# Fitting a minibinder to a scallop protein

The starting design is a 65-residue minibinder with three helices. It sits against its target, Williams-Beuren syndrome chromosomal region 27 protein from Pectinidae, mainly through its second helix.

Starting design: MKIDIDIDELTREVKKGIDMLVMMEYLDAYIDHLEESPDADSKETKENIANAKRALKKLEELYAQ

Target, possibly one domain of the protein: MYVVVQITQKYNDVIEEGYTAHLTTAGVIGDVFPDGRETKEILDIAAGTGLVADELKKMGFRLIDALEPSKGMLELAVKKYRNVFNQGLSKDPLPFPSDKYDAITICGWHGSAGPLADSLSEMTRVVKPGGYICIVTRMHYVQNLDDYKETFLPECIKLEADGKWKQLEFKGFMGYPFNNEGVKMVFRVC

Predicted starting complex, target first:
């Protein structure tokens, strides 16, 4: 006998009981900004439907912008953000001036490492010196996938060697489905 | 537990507000889980992997729109 699980119920179970990436991401931002949260400018990249923004707002953050390539998800999320930008990551410059944001969050990145790796230098440009970049995804991607090992990780190392940022944290956390580990990667922009 | 993924249902639920990024990460982990299981070579598990891969591909297509 097979148990058929409807997608709606599985999604609710994932969000409410198992998936903690957005909680972990918001937690990092809360830890690095214990005070003055309402004045901090945060860019949520790959915002999806705005799960990270929901958590940040509960913590007192108010100035949150979204970058999200899916028009459909952005339409669901638009009321959660100050400004929304319908754009993905690529080799093209980010549509923001230098030193605009106190932090960037990327939570739940899916797909190839190339667009992420291509954009890291631009992220260091748009975040203020002393600001933070927080990237949360599956540990499996970073440890086991060739494109992450060949593009993303080397670019992280290069940016540190070039003095653009410093890695503060690379830590596993539990809360991905099927006993999978998430990873939080925290960088301070120089 | 087996997840029987109906592509038309998935499309409807995405339009209602399921976060596609969360579901893509879930399906990706599910596929890995099935491929690493002791019964990965069974007909049933192979069919479940194929179905999950179709659903993941559909989500990636919807996300790109």
């Amino acid at each position: 006998m097979y148990v058929v699980v409807q997608i709606t119920q599985k999604y609710n179970d994932v969000i409410e009981e198992g998936y903690t990436a957005h909680l972990t991401t918001a937690g990092v931002i809360g830890d690095v900004f214990p005070d003055g949260r309402e004045t901090k400018e945060i860019l949520d990249i790959a915002a999806g439907t705005g799960l990270v923004a929901d958590e940040l707002k509960k913590m007192g953050f108010r100035l949150i912008d979204a970058l999200e390539p899916s028009k459909g998800m952005l339409e669901l999320a638009v009321k959660k953000y100050r400004n929304v930008f319908n754009q993905g990551l690529s080799k093209d410059p980010l549509p923001f001036p230098s030193d605009k944001y106190d932090a960037i969050t990327i939570c739940g990145w899916h797909g190839s490492a190339g667009p992420l790796a291509d954009s890291l230098s631009e992220m260091t440009r748009v975040v203020k010196p002393g600001g933070y970049i927080c990237i949360v995804t599956r540990m499996h991607y970073v440890q086991n996938l060739d494109d992450y090992k060949e593009t993303f990780l080397p670019e992280c190392i290069k940016l540190e060697a070039d003095g653009k940022w410093k890695q503060l944290e690379f830590k596993g956390f539990m809360g991905y489905p099927f006993n999978n580990e998430g990873v939080k990667m925290v960088f301070r922009v120089c | 537990m087996k997840i029987d993924i109906d592509i038309d249902e998935l499309t409807r639920e995405v339009k209602k507000g399921i976060d596609m990024l969360v579901m893509m990460e879930y399906l990706d982990a599910y596929i890995d889980h099935l491929e690493e299981s002791p019964d990965a070579d069974s007909k049933e598990t192979k069919e479940n992997i194929a179905n999950a891969k179709r659903a993941l591909k559909k989500l990636e297509e919807l996300y790109a729109q």

Helix 2 meets a largely aromatic surface that includes target Tyr11, Tyr19, His110, Tyr141, Tyr176 and Phe178. The binder's opening loop lies along the target's N-terminal stretch, and the end of helix 3 reaches target Glu68 and Met73. All structures and binding effects here are computed predictions, not measurements.

Each variant is made from the running best, initially the starting design, and compared with it.

## Gly17 to Phe, Met20 to Phe, Tyr26 to Val, Asp28 to Val

Binder Gly17 grazes target Thr49 and Leu76, and Met20 touches target Met73. Tyr26 contacts target Lys10, Val14, Pro177 and Phe178, while Asp28 engages target His110, Arg138 and Tyr141. Is predicted binding up, down or flat after these replacements?

Result: Far down, with no reliable pose. Two β-branched valines may weaken helix 2, but no single replacement can be blamed.

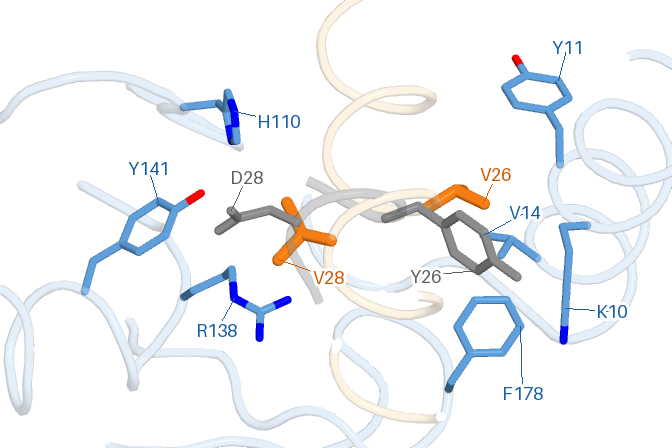
Tyr26 to Val and Asp28 to Val near target Lys10, Arg138 and Phe178, with old side chains gray, new ones orange and target residues blue. Dashes in these pictures mark polar contacts in a single prediction; the description keeps to bonds found in a majority of the models.

## Tyr63 to Val

In helix 3, binder Tyr63 hydrogen-bonds to target Glu68 and rests against target Pro69, Ser70 and Met73. What impact is valine expected to have on binding?

Result: Predicted binding strength decreases. Val63 only skims target Pro69, Ser70 and Met73, and the hydrogen bond disappears. Valine is probably too short to cover this patch.

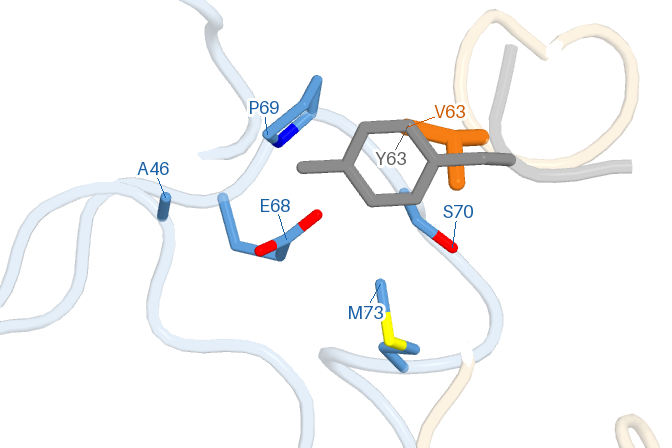
Tyr63 to Val beside target Glu68, Pro69, Ser70 and Met73.

## Asp28 to Ile

In helix 2, binder Asp28 forms a salt bridge with target Arg138, hydrogen-bonds to target Tyr141 and touches target His110. Assume isoleucine replaces it. Is binding predicted to drop?

Result: No, it is predicted to rise greatly, and this variant becomes the running best. Ile28 gives up both polar bonds but stays against target His110 and Tyr141. Binder Glu25 trades hydrogen bonds with target Tyr19 and Tyr176 for one with target Tyr141. Isoleucine's nonpolar surface may suit the two rings, and the Glu25 rearrangement may also help.

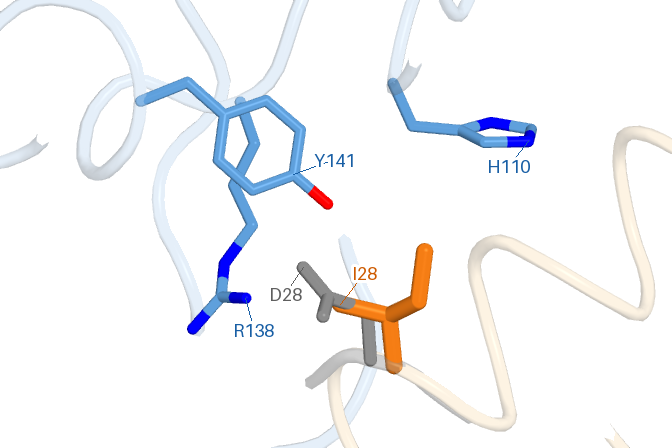
Asp28 to Ile beside target His110, Arg138 and Tyr141.

## Ile5 to Leu, Ile18 to Glu, Glu25 to His, Ala29 to Ile

Binder loop residues Ile5 and Ile18 touch target Ile7 and Tyr11, respectively. In helix 2, Glu25 hydrogen-bonds to target Tyr141 and Ala29 meets target Phe178. Are these replacements likely to reinforce the interaction?

Result: No, it is predicted to be severely undermined, and the binder's placement becomes uncertain. A charge at position 18 or crowding at 25 and 29 could contribute.

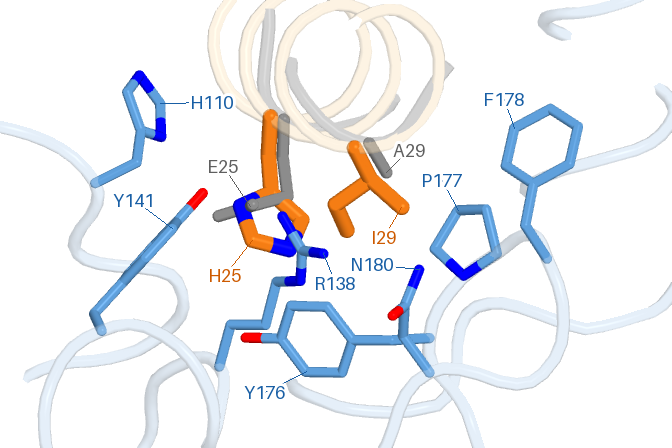
Glu25 to His and Ala29 to Ile, laid onto the earlier design's pose, near target Tyr141, Tyr176 and Phe178.

## Lys2 to Ala, Met24 to Ile, Ile28 to Leu, Tyr30 to Ile

Binder Lys2 touches target Tyr2 and makes backbone hydrogen bonds with target Val3 and Val5. In helix 2, Met24 and Ile28 contact target His110, and Tyr30 contacts target Phe178. Is predicted binding impaired by these replacements?

Result: Yes, heavily, and no dependable pose emerges. The new side chains are all nonpolar, suggesting that shape matters as well as hydrophobicity.

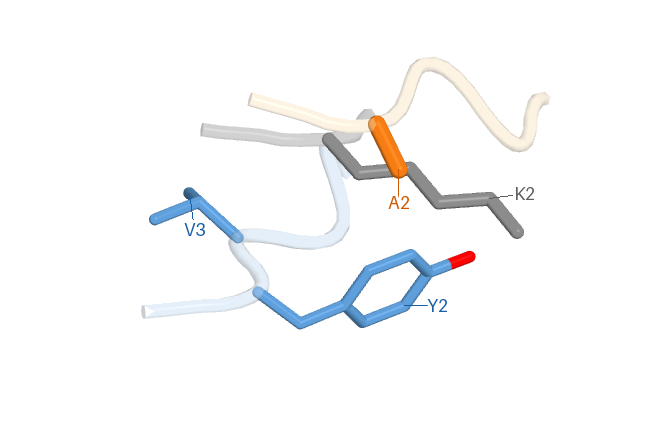
Lys2 to Ala beside target Tyr2 and Val3.

## Ile3 to Leu, Ile18 to Val, Met20 to Arg, Asp32 to Ser

Binder Ile3, Ile18 and Met20 touch target Ile7, Tyr11 and Met73, respectively, and Asp32 pairs with target Arg138. Does this variant bind more poorly than the running best, as a colleague thinks?

Result: Yes, predicted binding is far poorer, with no trustworthy pose. Placing a charge by target Met73 and removing the salt bridge are plausible causes, neither tested alone.

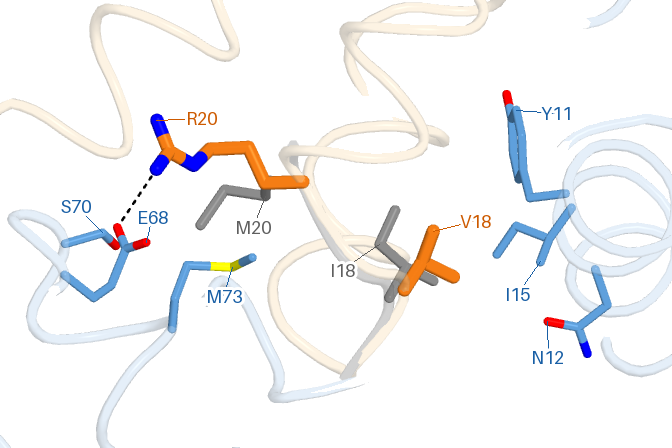
Ile18 to Val and Met20 to Arg near target Tyr11, Glu68 and Met73.

## Glu13 to Ser

In helix 1, binder Glu13 leans on target Thr8. With serine there, is predicted binding up, down or flat?

Result: Roughly flat, and the replacement is not kept. Ser13 hardly reaches target Thr8, and binder Val22 loses contact with target Ile15, so these contacts appear to contribute little here.

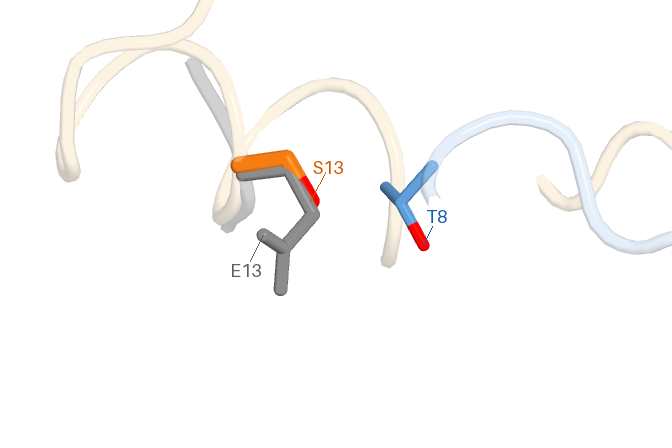
Glu13 to Ser beside target Thr8.

## Ile3 to Met, Asp4 to Ile, Ile18 to Val, Tyr26 to Phe

Binder Ile3 touches target Ile7, and Asp4 hydrogen-bonds to target Gln6 and the backbone of target Val5 and Ile7. Ile18 meets target Tyr11, while Tyr26 lies against target Lys10, Val14, Pro177 and Phe178. How are these replacements expected to affect binding?

Result: Predicted binding strength increases, and all four join the running best. The opening loop shifts register: Met3 touches target Val5, while Ile4 meets target Tyr2 and pairs with the backbone of target Val3 and Val5. Binder Val18 and Phe26 keep their predecessors' contacts. A more hydrophobic loop may suit this valine-rich stretch, though the credit cannot be divided.

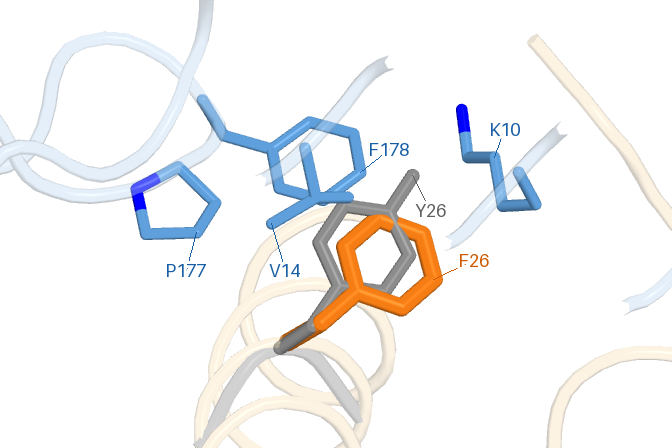
Tyr26 to Phe among target Lys10, Val14, Pro177 and Phe178.

## Val18 to Met, Phe26 to Tyr, Ala29 to Ser, His33 to Tyr

Binder Val18 touches target Tyr11, while Phe26, Ala29 and His33 line helix 2 against target Phe178. Is the interaction likely to be reinforced by these replacements?

Result: No, it is predicted to be greatly weakened. Met18 adds contact with target Thr8, and Ser29 hydrogen-bonds to target Arg138 and the backbone of target Pro177. However, binder Glu25 loses target Tyr141, and binder Ile4 loses a backbone bond. The new bonds may not repay those losses and the cost of burying polar groups.

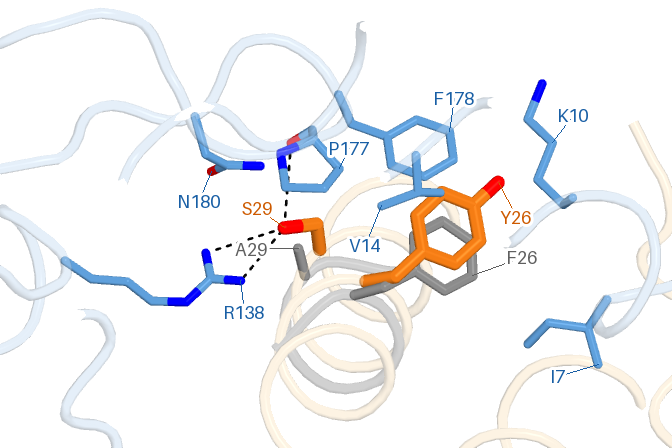
Phe26 to Tyr and Ala29 to Ser near target Ile7, Arg138, Pro177 and Phe178.

## Lys16 to Ile, Val18 to Arg, Asp19 to Gly, Glu44 to Tyr

Binder Lys16 and Glu44 only brush the target. In the loop before helix 2, Val18 touches target Tyr11, and Asp19 hydrogen-bonds to target Tyr11 and Thr49. Do these replacements impair predicted binding?

Result: Yes, severely, leaving the pose unresolved. Glycine removes the Asp19 side chain and adds flexibility, which may loosen this loop, although the other replacements could matter too.

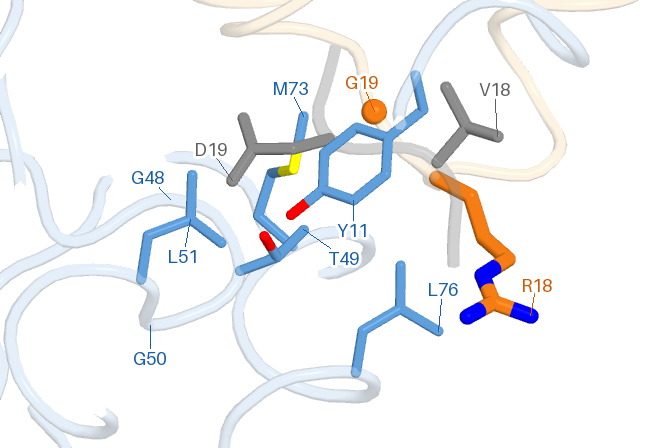
Asp19 to Gly and Val18 to Arg near target Tyr11, Thr49 and Met73.

## Asp6 to Tyr, Asp19 to Asn, Glu25 to Phe, Tyr63 to Thr

Binder Asp6 grazes target Ile7. Binder Asp19, Glu25 and Tyr63 hydrogen-bond to target Thr49, Tyr141 and Glu68, respectively. A colleague expects this variant to bind more poorly than the running best. Does the prediction agree?

Result: Yes, predicted binding is much weaker, and the binder cannot be reliably placed. Disturbing three polar anchors together may be responsible.

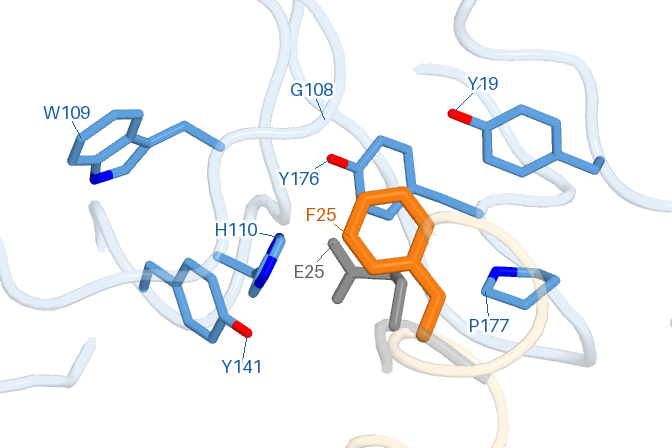
Glu25 to Phe among target Tyr19, His110, Tyr141 and Tyr176.

## Leu21 to Gly, Phe26 to Tyr, Ala29 to Ser, His33 to Tyr

In helix 2, binder Leu21 touches target Met73 and bonds through its backbone to target His110. Phe26, Ala29 and His33 flank target Phe178. Is predicted binding up, down or flat after these replacements?

Result: Far down. Gly21 scarcely contacts the target, Ser29 bonds to target Arg138, and Glu25 again loses target Tyr141. The replacements at 26, 29 and 33 have now accompanied two large drops, casting suspicion on that trio. Glycine may also destabilize the helix.

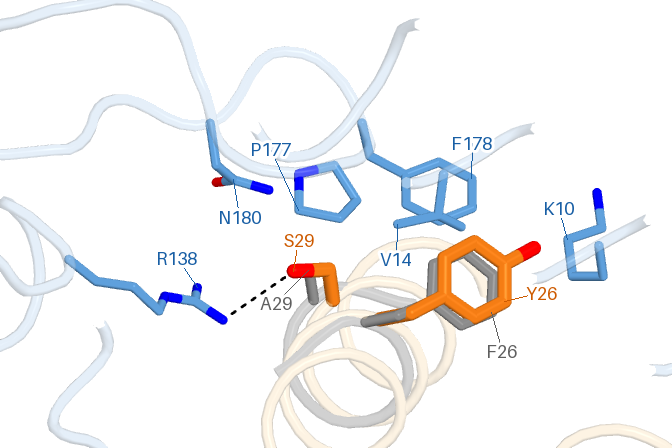
Phe26 to Tyr and Ala29 to Ser near target Lys10, Arg138 and Phe178.

## Glu9 to Asp, Glu13 to Ala, Ala29 to Ser, Tyr63 to Phe

In helix 1, binder Glu9 hydrogen-bonds to the backbone of target Ile7, and Glu13 to target Thr8. Ala29 touches target Phe178, and Tyr63 bonds to target Glu68. What is the expected impact of these replacements?

Result: Predicted binding strength decreases sharply, without a credible pose. Shortening or removing several hydrogen-bonding groups may add up. Ser29 is another suspect, though it is never tested alone.

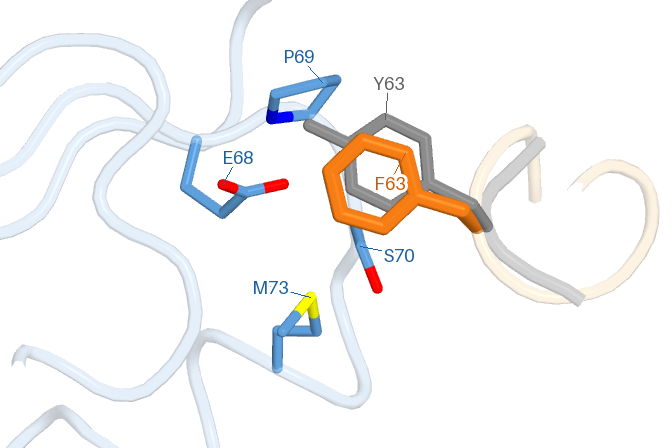
Tyr63 to Phe, laid onto the earlier design's pose, beside target Glu68, Pro69, Ser70 and Met73.

## Leu10 to Phe

In helix 1, binder Leu10 rests against target Ile7. Assume phenylalanine is introduced. Is binding predicted to drop?

Result: Yes, it is predicted to drop steeply. Despite its size, Phe10 makes little contact with target Ile7. Binder Met3 and Ile4 lose their hold on target Val5, and Glu9 loses its bond to target Ile7. A few contacts form elsewhere, but the ring seems to disturb the fit along the target's N-terminal stretch.

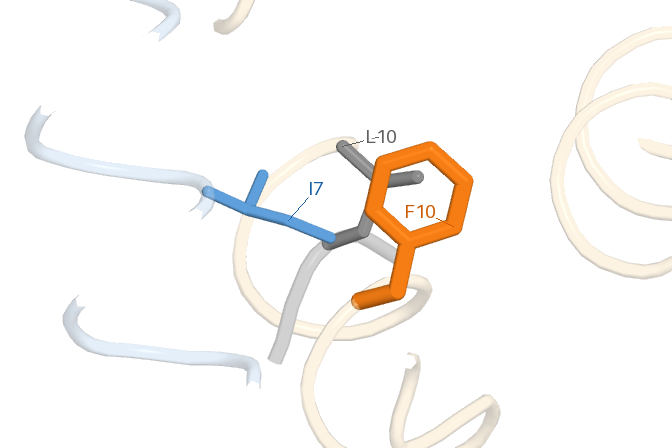
Leu10 to Phe beside target Ile7.

## Ile28 to Asp

Binder Ile28 lies against target His110 and Tyr141. Is restoring aspartate likely to reinforce the interaction?

Result: No, it is predicted to be undermined. Asp28 regains its bonds with target Arg138 and Tyr141 but leaves target His110, and binder Glu25 loses its hydrogen bond to target Tyr141. This reversal suggests that isoleucine's packing, together with the Glu25 arrangement it permits, outweighs the salt bridge.

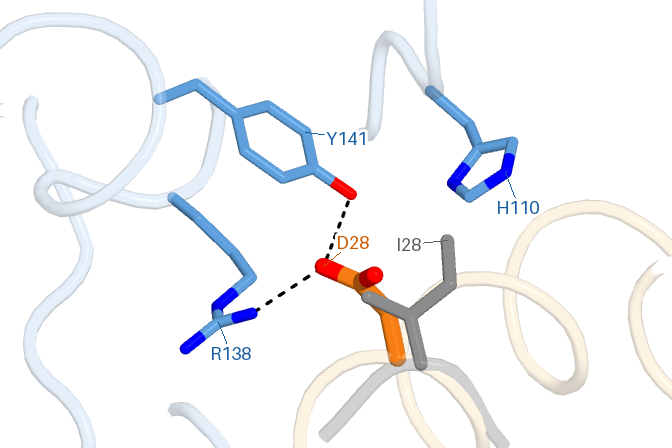
Ile28 to Asp beside target His110, Arg138 and Tyr141.

## Asp6 to Gly, Glu9 to Arg, Glu25 to Leu, Glu47 to Asn

Binder Asp6 and Glu47 only skim the target. Glu9 bonds to the backbone of target Ile7, and Glu25 sits among target Tyr19, His110, Tyr141 and Tyr176. Is predicted binding impaired by these replacements?

Result: Yes, greatly, and no reliable pose remains. Binder Leu25 cannot make glutamate's hydrogen bond, and Arg9 reverses a charge. Either might contribute.

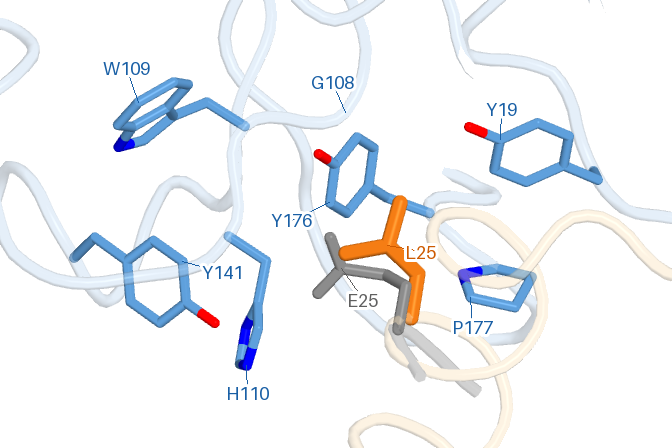
Glu25 to Leu among target Tyr19, His110, Tyr141 and Tyr176.

## What this target wants from a binder

The overall best design carries Asp28 to Ile together with Ile3 to Met, Asp4 to Ile, Ile18 to Val and Tyr26 to Phe. It is predicted to bind far better than the starting design, with a confidently modelled interface.

Final design: MKMIIDIDELTREVKKGVDMLVMMEFLIAYIDHLEESPDADSKETKENIANAKRALKKLEELYAQ

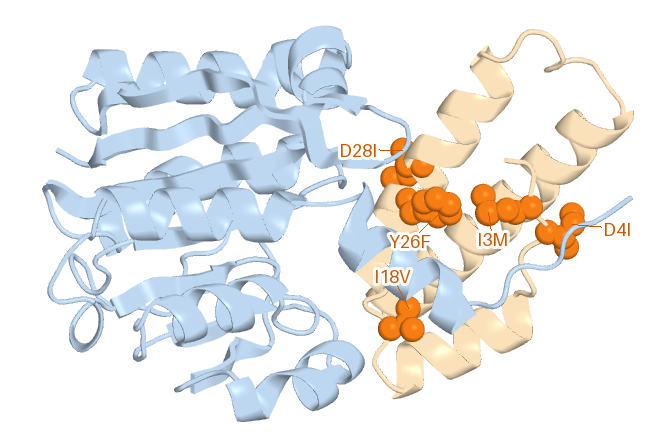
The final complex, with the target pale blue, the binder pale orange and side chains that differ from the start as orange spheres.

The predictions favor a closely fitted, largely nonpolar helix 2. The clearest preferences come from single replacements: isoleucine over aspartate at binder position 28 against target His110 and Tyr141, leucine over phenylalanine at 10 against target Ile7, and tyrosine over valine at 63 beside target Glu68. Position 13 tolerates serine in the design where it is tried.

More tentatively, the grouped replacements favor nonpolar side chains at binder positions 3, 4, 18, 20 and 21, with phenylalanine at 26 and a small alanine at 29 by target Phe178. They also favor keeping binder Asp19, Glu25 and Asp32 as polar partners for target Thr49, Tyr141 and Arg138, respectively.

The predictions disfavor an aromatic ring at position 10, a short side chain at 63, and the combination of binder Tyr26, Ser29 and Tyr33. Around target Arg138, an added salt bridge or hydrogen bond appears to be a poor trade when it disrupts neighboring contacts.